Mutating a nanobody against a HAD-IB family hydrolase

The target, a HAD-IB family hydrolase from Paracoccaceae (possibly one domain of the protein), has the sequence: MPDIRPAPSLAVFDVDETLIECKSMFSFLEFAFREVAGDTGGAQAYRAALYELQTARETEPREVVNRLFYRNFSRWSLDQLAELSQEWFARSKARSFYVPEVLNRFRQHQAQGHETVLLSGSANFIVAPIADDLGATGILAIALKRLPDGTTDGQIEGIQTIGEGKAAALRNLIQARGPYVRTFGYGDHQSDLPFLAICDEAYCAHPADRPAPEWAEAIQSFPIHGQASTAGSITA

The starting binder, a nanobody of 113 residues, has the sequence: QVQLQESGGGLVQPGGSLRLSCAASGTNIRLIDMGWYRQAPGKERELVASIGSAGGTKYAESVEGRFTISRDNVKNTLYLQMNSLKPEDTAMYYCRDGFMDSWGQGTQVTVSS

This is the structural model for those sequences.
Amino acid sequence: MPDIRPAPSLAVFDVDETLIECKSMFSFLEFAFREVAGDTGGAQAYRAALYELQTARETEPREVVNRLFYRNFSRWSLDQLAELSQEWFARSKARSFYVPEVLNRFRQHQAQGHETVLLSGSANFIVAPIADDLGATGILAIALKRLPDGTTDGQIEGIQTIGEGKAAALRNLIQARGPYVRTFGYGDHQSDLPFLAICDEAYCAHPADRPAPEWAEAIQSFPIHGQASTAGSITA
Amino acid sequence: QVQLQESGGGLVQPGGSLRLSCAASGTNIRLIDMGWYRQAPGKERELVASIGSAGGTKYAESVEGRFTISRDNVKNTLYLQMNSLKPEDTAMYYCRDGFMDSWGQGTQVTVSS
Repeated sequence: MPDIRPAPSLAVFDVDETLIECKSMFSFLEFAFREVAGDTGGAQAYRAALYELQTARETEPREVVNRLFYRNFSRWSLDQLAELSQEWFARSKARSFYVPEVLNRFRQHQAQGHETVLLSGSANFIVAPIADDLGATGILAIALKRLPDGTTDGQIEGIQTIGEGKAAALRNLIQARGPYVRTFGYGDHQSDLPFLAICDEAYCAHPADRPAPEWAEAIQSFPIHGQASTAGSITA
Repeated sequence: QVQLQESGGGLVQPGGSLRLSCAASGTNIRLIDMGWYRQAPGKERELVASIGSAGGTKYAESVEGRFTISRDNVKNTLYLQMNSLKPEDTAMYYCRDGFMDSWGQGTQVTVSS
């Protein structure tokens, strides 16, 4: 006899400034540099990296600047980066880390038996402790190339999960693990539109004291107390 | 800030051994590339040995099999064990932090009969 089971539903969450209050890739980079060179030396190295990225953003598209960001991890051990990320997350969680309204919605999806996937332009090793803490069923994020010696050269391997790359990664997931009865998407920035457009129900997380942004007119408003994308964001 | 202090140099006969140390502060050497370089009078500074964040080592051809780079992550100290020393190993030896690109002051190694 065939084994027929009901198709699941899927909830896809953008991470930075949607599910969590910070930009995880930048928060982590600062943490990592401080772990290497202390508060003074690490802060100096972080400011220099930020300046280079901000300068590049004046003339280069988001995709190029995002690749340049990951070059900051060149020569780092991927295993050590994963260990640092666990410590970074533990310290981050000790403060207000999750956006409460989005976290509550995440838990509602879990209570209904929905698969929950984190979708991010941050690296897999940065998102992993967040996914583990939440009990998420999957991650779609940046993979860095692993060299034979266990280090990375900072090259992105596979899909760069920003903008259209988020949509491509999500389509691949649905093809591999679907079909889904219903799909839900949560994002905060215009660059999320490509993946949000795939979802049956799409939500824009935005500050509750403001109307939803114009780019989100065709999707549902999801007011939050936490921070939306900010002016001056390198990746916005 | 990063400070690197080399020690352990000195005068030794051919065939002898020395162990160089580089005590580091202001940097966490377990997370970065570290290296030993040497400079003989009138010559350019050359890589002797390096150890990467993942523990991989590299050696100049002239010292392979005789020198061993290692580090103590608890003491935050880099080492160079130098065995079977030759007169051509005579040089000032420098420790380098690959993240901040910082150098120590150096320690003199002299191999003479």

The site on the target includes a helical surface around Phe33, Glu35, Val36, Ala37 and Ala45, a loop carrying Arg75, Trp76 and Ser77, and Gln80 in the helix after it. The nanobody reaches it with all three CDR loops, numbered here sequentially along the chain rather than by an antibody scheme. All structures are predictions, and every outcome is calculated from their interfaces, not measured. Each variant is made from the running best, initially the starting design, and compared with it.

The first variant changes Leu31 to Tyr in the binder's CDR1, where the leucine rests against the target's Glu35, Val36 and Gln80. Predicted affinity is about the same, and the starting design remains the running best. The tyrosine keeps Val36 and Gln80 and trades Glu35 for Leu84, while the binder's Arg30 gains a salt bridge to the target's Glu83. The position evidently has room for a ring, but the altered contacts bring no net benefit.

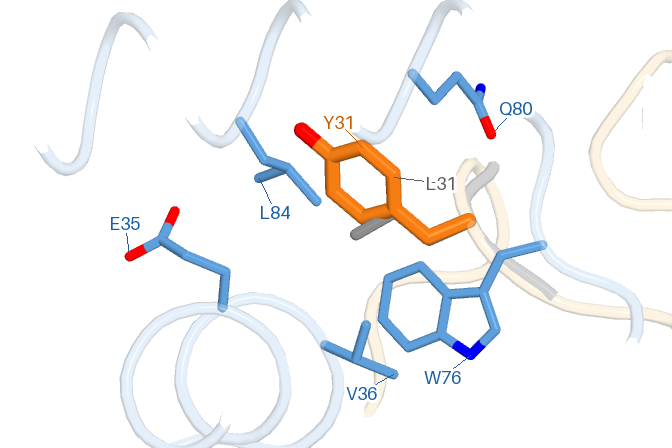
Leu31 to Tyr, with the old side chain in gray, the new one in orange, and target residues Glu35, Val36, Trp76, Gln80 and Leu84 in blue. The close-ups each come from a single predicted structure, whose polar contacts are dashed; the description keeps to bonds found in a majority of the models.

In CDR2, Ser53 to Pro replaces a side chain that hydrogen bonds to the target's backbone at Arg75 and Ser77. Predicted affinity increases, and this variant becomes the running best. Proline cannot make those bonds and instead lies against the target's Trp76 and Ser77. A compact nonpolar ring may be worth more here than hydrogen bonds that water could equally supply, and proline may also stiffen the binder's loop.

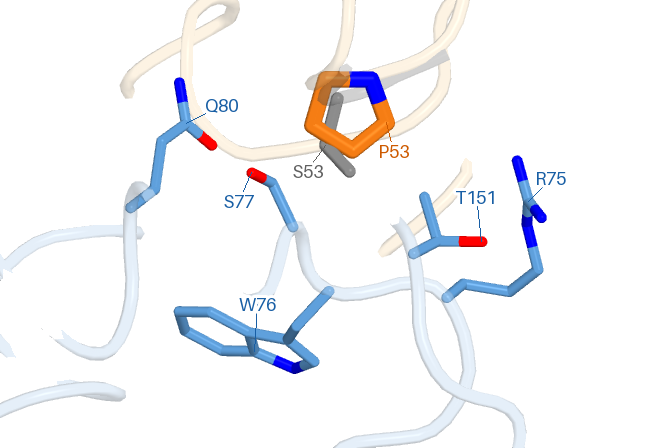
Ser53 to Pro, shown with the target's Arg75, Trp76, Ser77, Gln80 and Thr151.

Next door, the binder's Gly52 only grazes the target's Arg75. The mutation Gly52 to Leu is predicted to be very harmful, so glycine stays. The variant cannot be placed on the target with confidence, which leaves no new contacts to inspect. A likely explanation is that the loop passes too close to Arg75 to admit a side chain, or needs a backbone conformation that glycine adopts most easily.

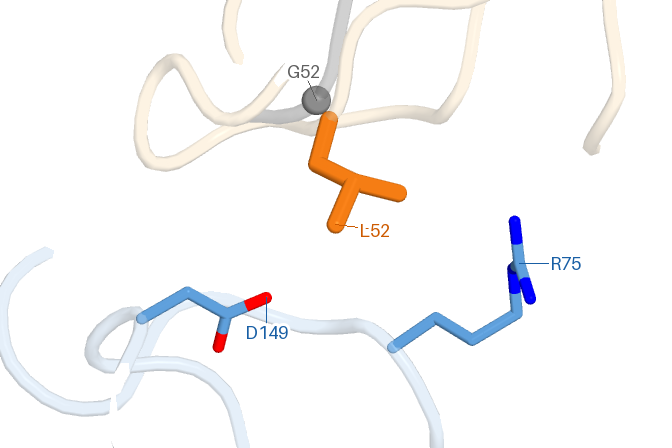
Gly52 to Leu, shown with the target's Arg75 and Asp149.

Asp33 of CDR1 forms a salt bridge with the same target arginine, and the next variant changes Asp33 to Asn. Predicted affinity decreases sharply, no reliable complex emerges, and the mutation is dropped. Asparagine has nearly the size and shape of aspartate but is neutral, which points to the negative charge as the important feature.

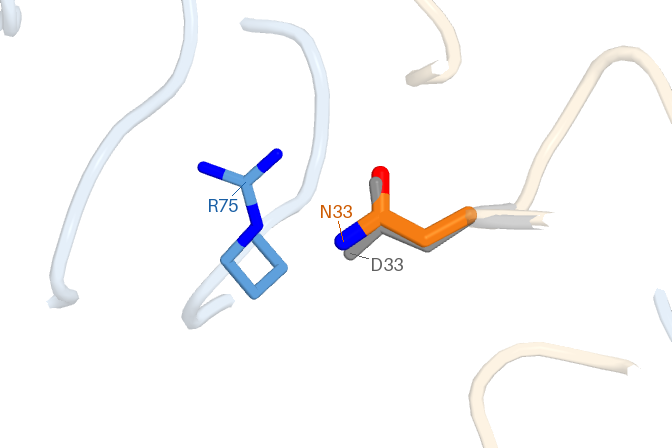
Asp33 to Asn beside the target's Arg75, with the variant laid onto the earlier design's pose.

Asp33 to Ser puts a short hydroxyl side chain in place of the carboxylate that pairs with the target's Arg75. This is also predicted to be very harmful, with the binding mode left uncertain, and Asp33 is retained. The failure of both neutral replacements suggests that hydrogen bonding ability alone cannot stand in for the ion pair.

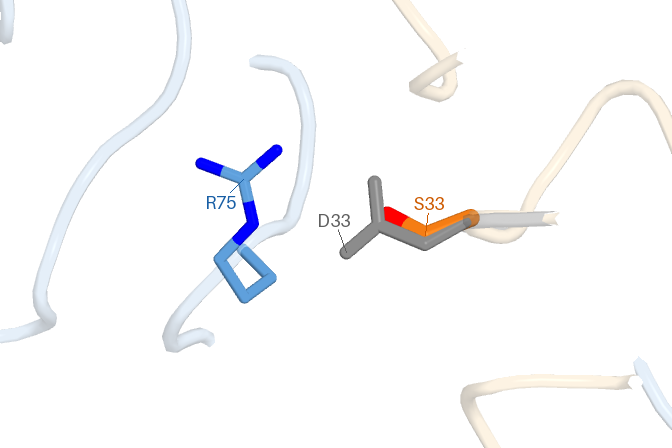
Asp33 to Ser beside the target's Arg75, with the variant superimposed on the earlier design's pose.

The binder's Arg30, also in CDR1, hydrogen bonds through its backbone to the target's Gln80. Changing Arg30 to Lys is predicted to be harmless but no improvement, so the running best keeps arginine. Lysine makes the same backbone bond and is likewise long and positively charged. Arginine's guanidinium group therefore seems dispensable.

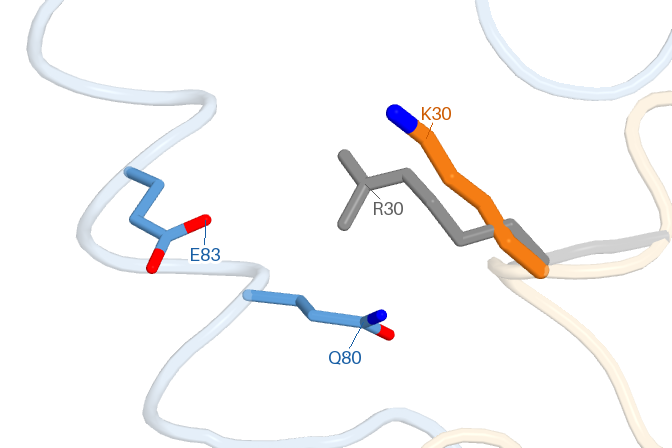
Arg30 to Lys, shown with the target's Gln80 and Glu83.

Arg30 to Leu places a branched, nonpolar side chain on the residue whose backbone meets the target's Gln80. There is a large decrease in predicted affinity, and the variant, which has no dependable docked structure, is set aside. The backbone bond alone does not explain this, since leucine has the same backbone groups. Arginine and lysine may both suit the neighborhood of the target's acidic Glu83, although the running best shows no salt bridge there.

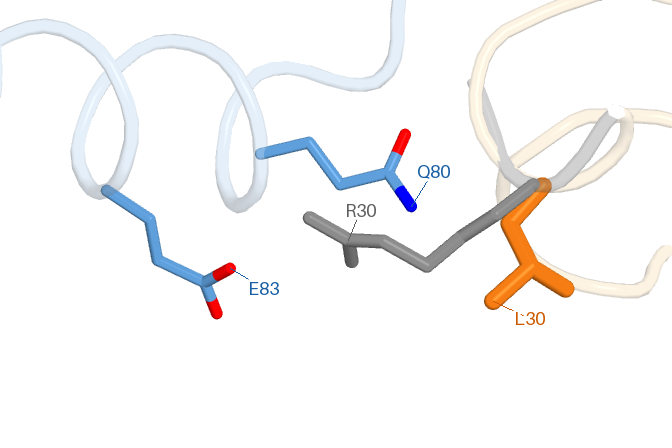
Arg30 to Leu near the target's Gln80 and Glu83, with the variant laid onto the earlier design's pose.

Leu31 to Gly removes the binder side chain that lies against the target's Glu35, Val36 and Gln80. Predicted affinity falls steeply, and leucine is kept. The model no longer settles on a convincing complex. Since tyrosine is tolerated, this position probably needs bulk to cover the surface around Val36 more than it needs one exact shape. Glycine may also make CDR1 too flexible.

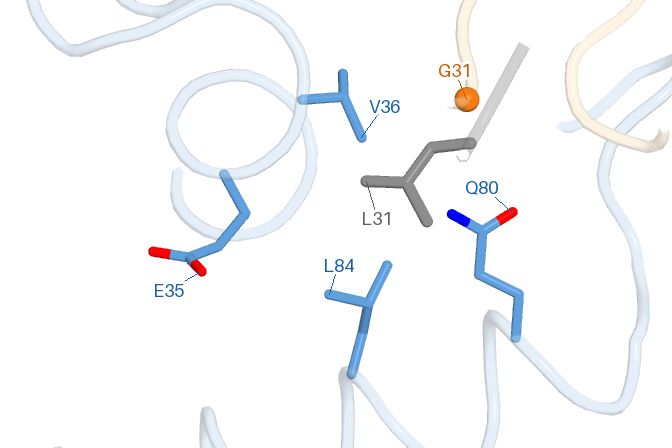
Leu31 to Gly, shown with the target's Glu35, Val36, Gln80 and Leu84.

Near the start of CDR1, Thr27 makes only a glancing contact with the target's Val36. The mutation Thr27 to Leu is predicted to be helpful and joins Pro53 in the running best. The leucine brushes both Val36 and Ala37. A longer nonpolar side chain may suit the rim of this hydrophobic patch, but such faint contacts do not fully account for the gain.

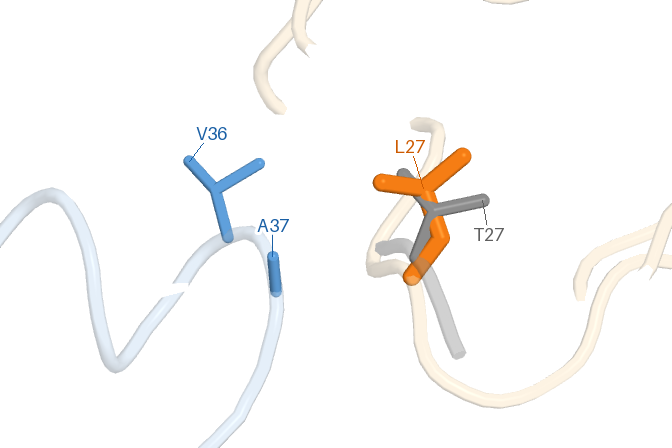
Thr27 to Leu, shown with the target's Val36 and Ala37.

Back in CDR2, Pro53 to Tyr exchanges the small ring that sits against the target's Trp76 and Ser77 for a large aromatic one. Predicted affinity decreases greatly, the variant lacks a trustworthy position on the target, and proline stays. Serine and proline both fit here, so the space is probably too shallow for tyrosine. Any rigidity that proline gives the loop would be lost as well.

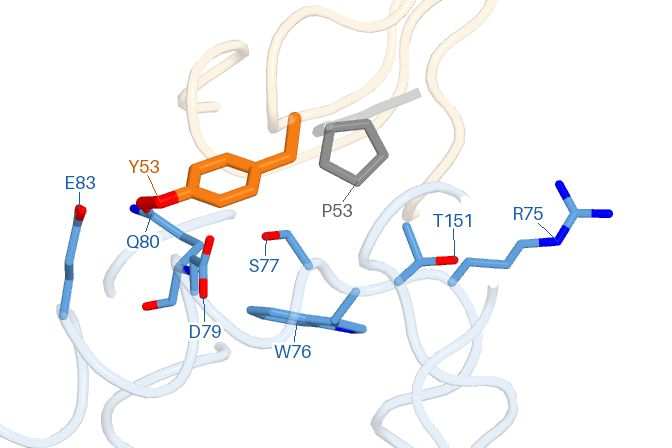
Pro53 to Tyr, shown with the target's Arg75, Trp76, Ser77, Asp79, Gln80, Glu83 and Thr151.

Gly52 to Asp introduces a negative charge where the binder's glycine lightly touches the target's Arg75. The mutation is predicted to be strongly harmful, yields no credible complex, and is not carried forward. A nearby opposite charge does not guarantee a useful salt bridge. Because both a nonpolar and an acidic side chain fail here, crowding or backbone strain is a likelier cause than charge.

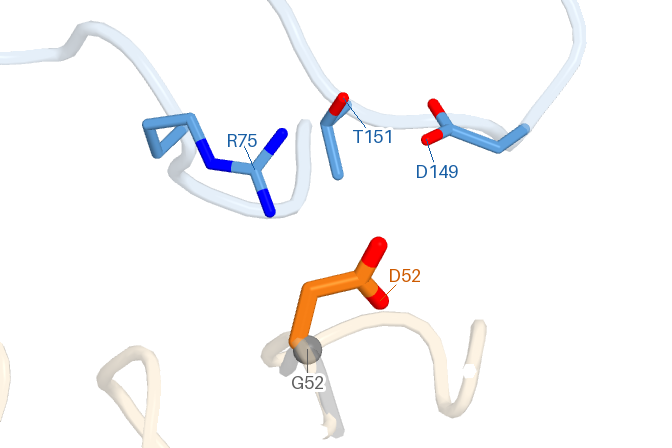
Gly52 to Asp, shown with the target's Arg75, Asp149 and Thr151.

In CDR3, Met100 contacts the target's Ala37. With Met100 to Phe, predicted affinity increases, and the running best now carries Leu27, Pro53 and Phe100. The ring spreads across the target's Ala37, Gly41 and Ala45, while the binder's neighboring Phe99 gives up its own contact with Ala37. Alanine and glycine leave an open, nonpolar surface on a helix, which a flat ring can plausibly cover better than a slender methionine.

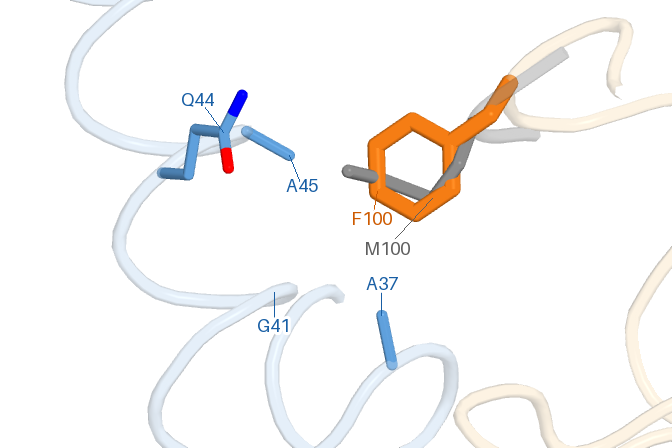
Met100 to Phe, shown with the target's Ala37, Gly41, Gln44 and Ala45.

Phe100 to Tyr adds a hydroxyl group to the binder ring lying over the target's Ala37, Gly41 and Ala45. The result is a large decrease in predicted affinity, so phenylalanine remains. Tyrosine still touches Ala37 and forms a hydrogen bond to the backbone of Gly41, but the close fit against Gly41 and Ala45 is gone. Accommodating the hydroxyl probably shifts the ring, and the new bond appears not to repay the lost nonpolar contact.

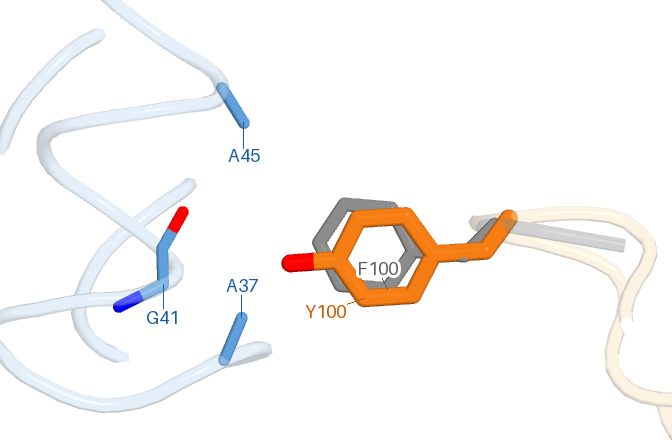
Phe100 to Tyr, shown with the target's Ala37, Gly41 and Ala45.

The adjacent CDR3 residue, Phe99, nestles against the target's Phe33, Val36 and Ala45. Phe99 to Leu is predicted to be very harmful and is discarded. No well-defined complex is obtained. Leucine is hydrophobic too, so the loss suggests that this spot needs the reach and flat face of a ring, perhaps to engage the aromatic Phe33.

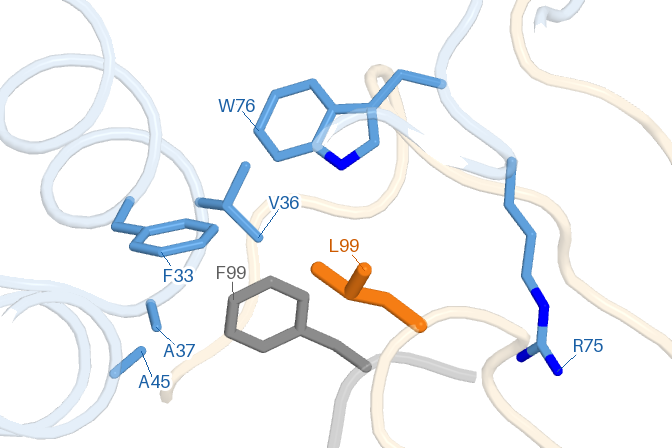
Phe99 to Leu, shown with the target's Phe33, Val36, Ala37, Ala45, Arg75 and Trp76.

The best design overall combines Thr27 to Leu, Ser53 to Pro and Met100 to Phe. Its predicted affinity is much higher than that of the starting design, and its interface is modelled with confidence. Its sequence is: QVQLQESGGGLVQPGGSLRLSCAASGLNIRLIDMGWYRQAPGKERELVASIGPAGGTKYAESVEGRFTISRDNVKNTLYLQMNSLKPEDTAMYYCRDGFFDSWGQGTQVTVSS

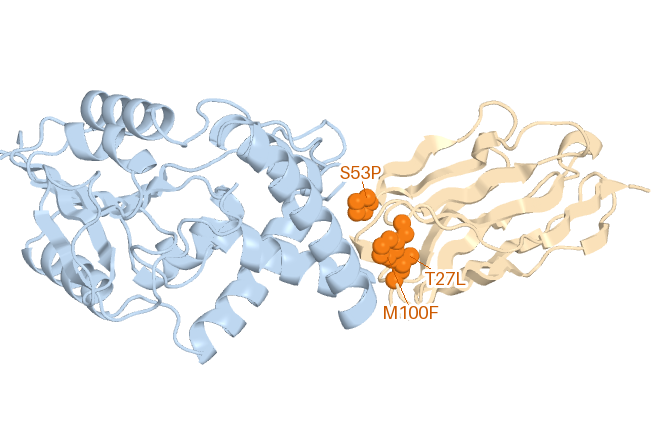
The whole final complex, with the target in pale blue, the binder in pale orange, and the side chains that differ from the start as orange spheres.

Against this target, the predictions favor nonpolar coverage of the helical surface together with a salt bridge to Arg75. Phenylalanines at binder positions 99 and 100 cover the target's Phe33, Val36, Ala37, Gly41 and Ala45. Position 31 needs a substantial side chain, leucine or tyrosine, against Val36 and Gln80, and leucine is preferred to threonine at position 27. The binder's Asn28 and Ile32 also contact Val36, the former with a backbone hydrogen bond, but neither is tested by mutation. Toward the target's loop and the helix after it, the predictions favor aspartate at binder position 33, glycine at 52, proline at 53, and arginine or lysine at 30.

The changes they disfavor are neutralizing Asp33, adding a side chain at 52 or a bulky one at 53, putting leucine at 30, removing the side chain at 31, shrinking Phe99, and adding a hydroxyl to Phe100.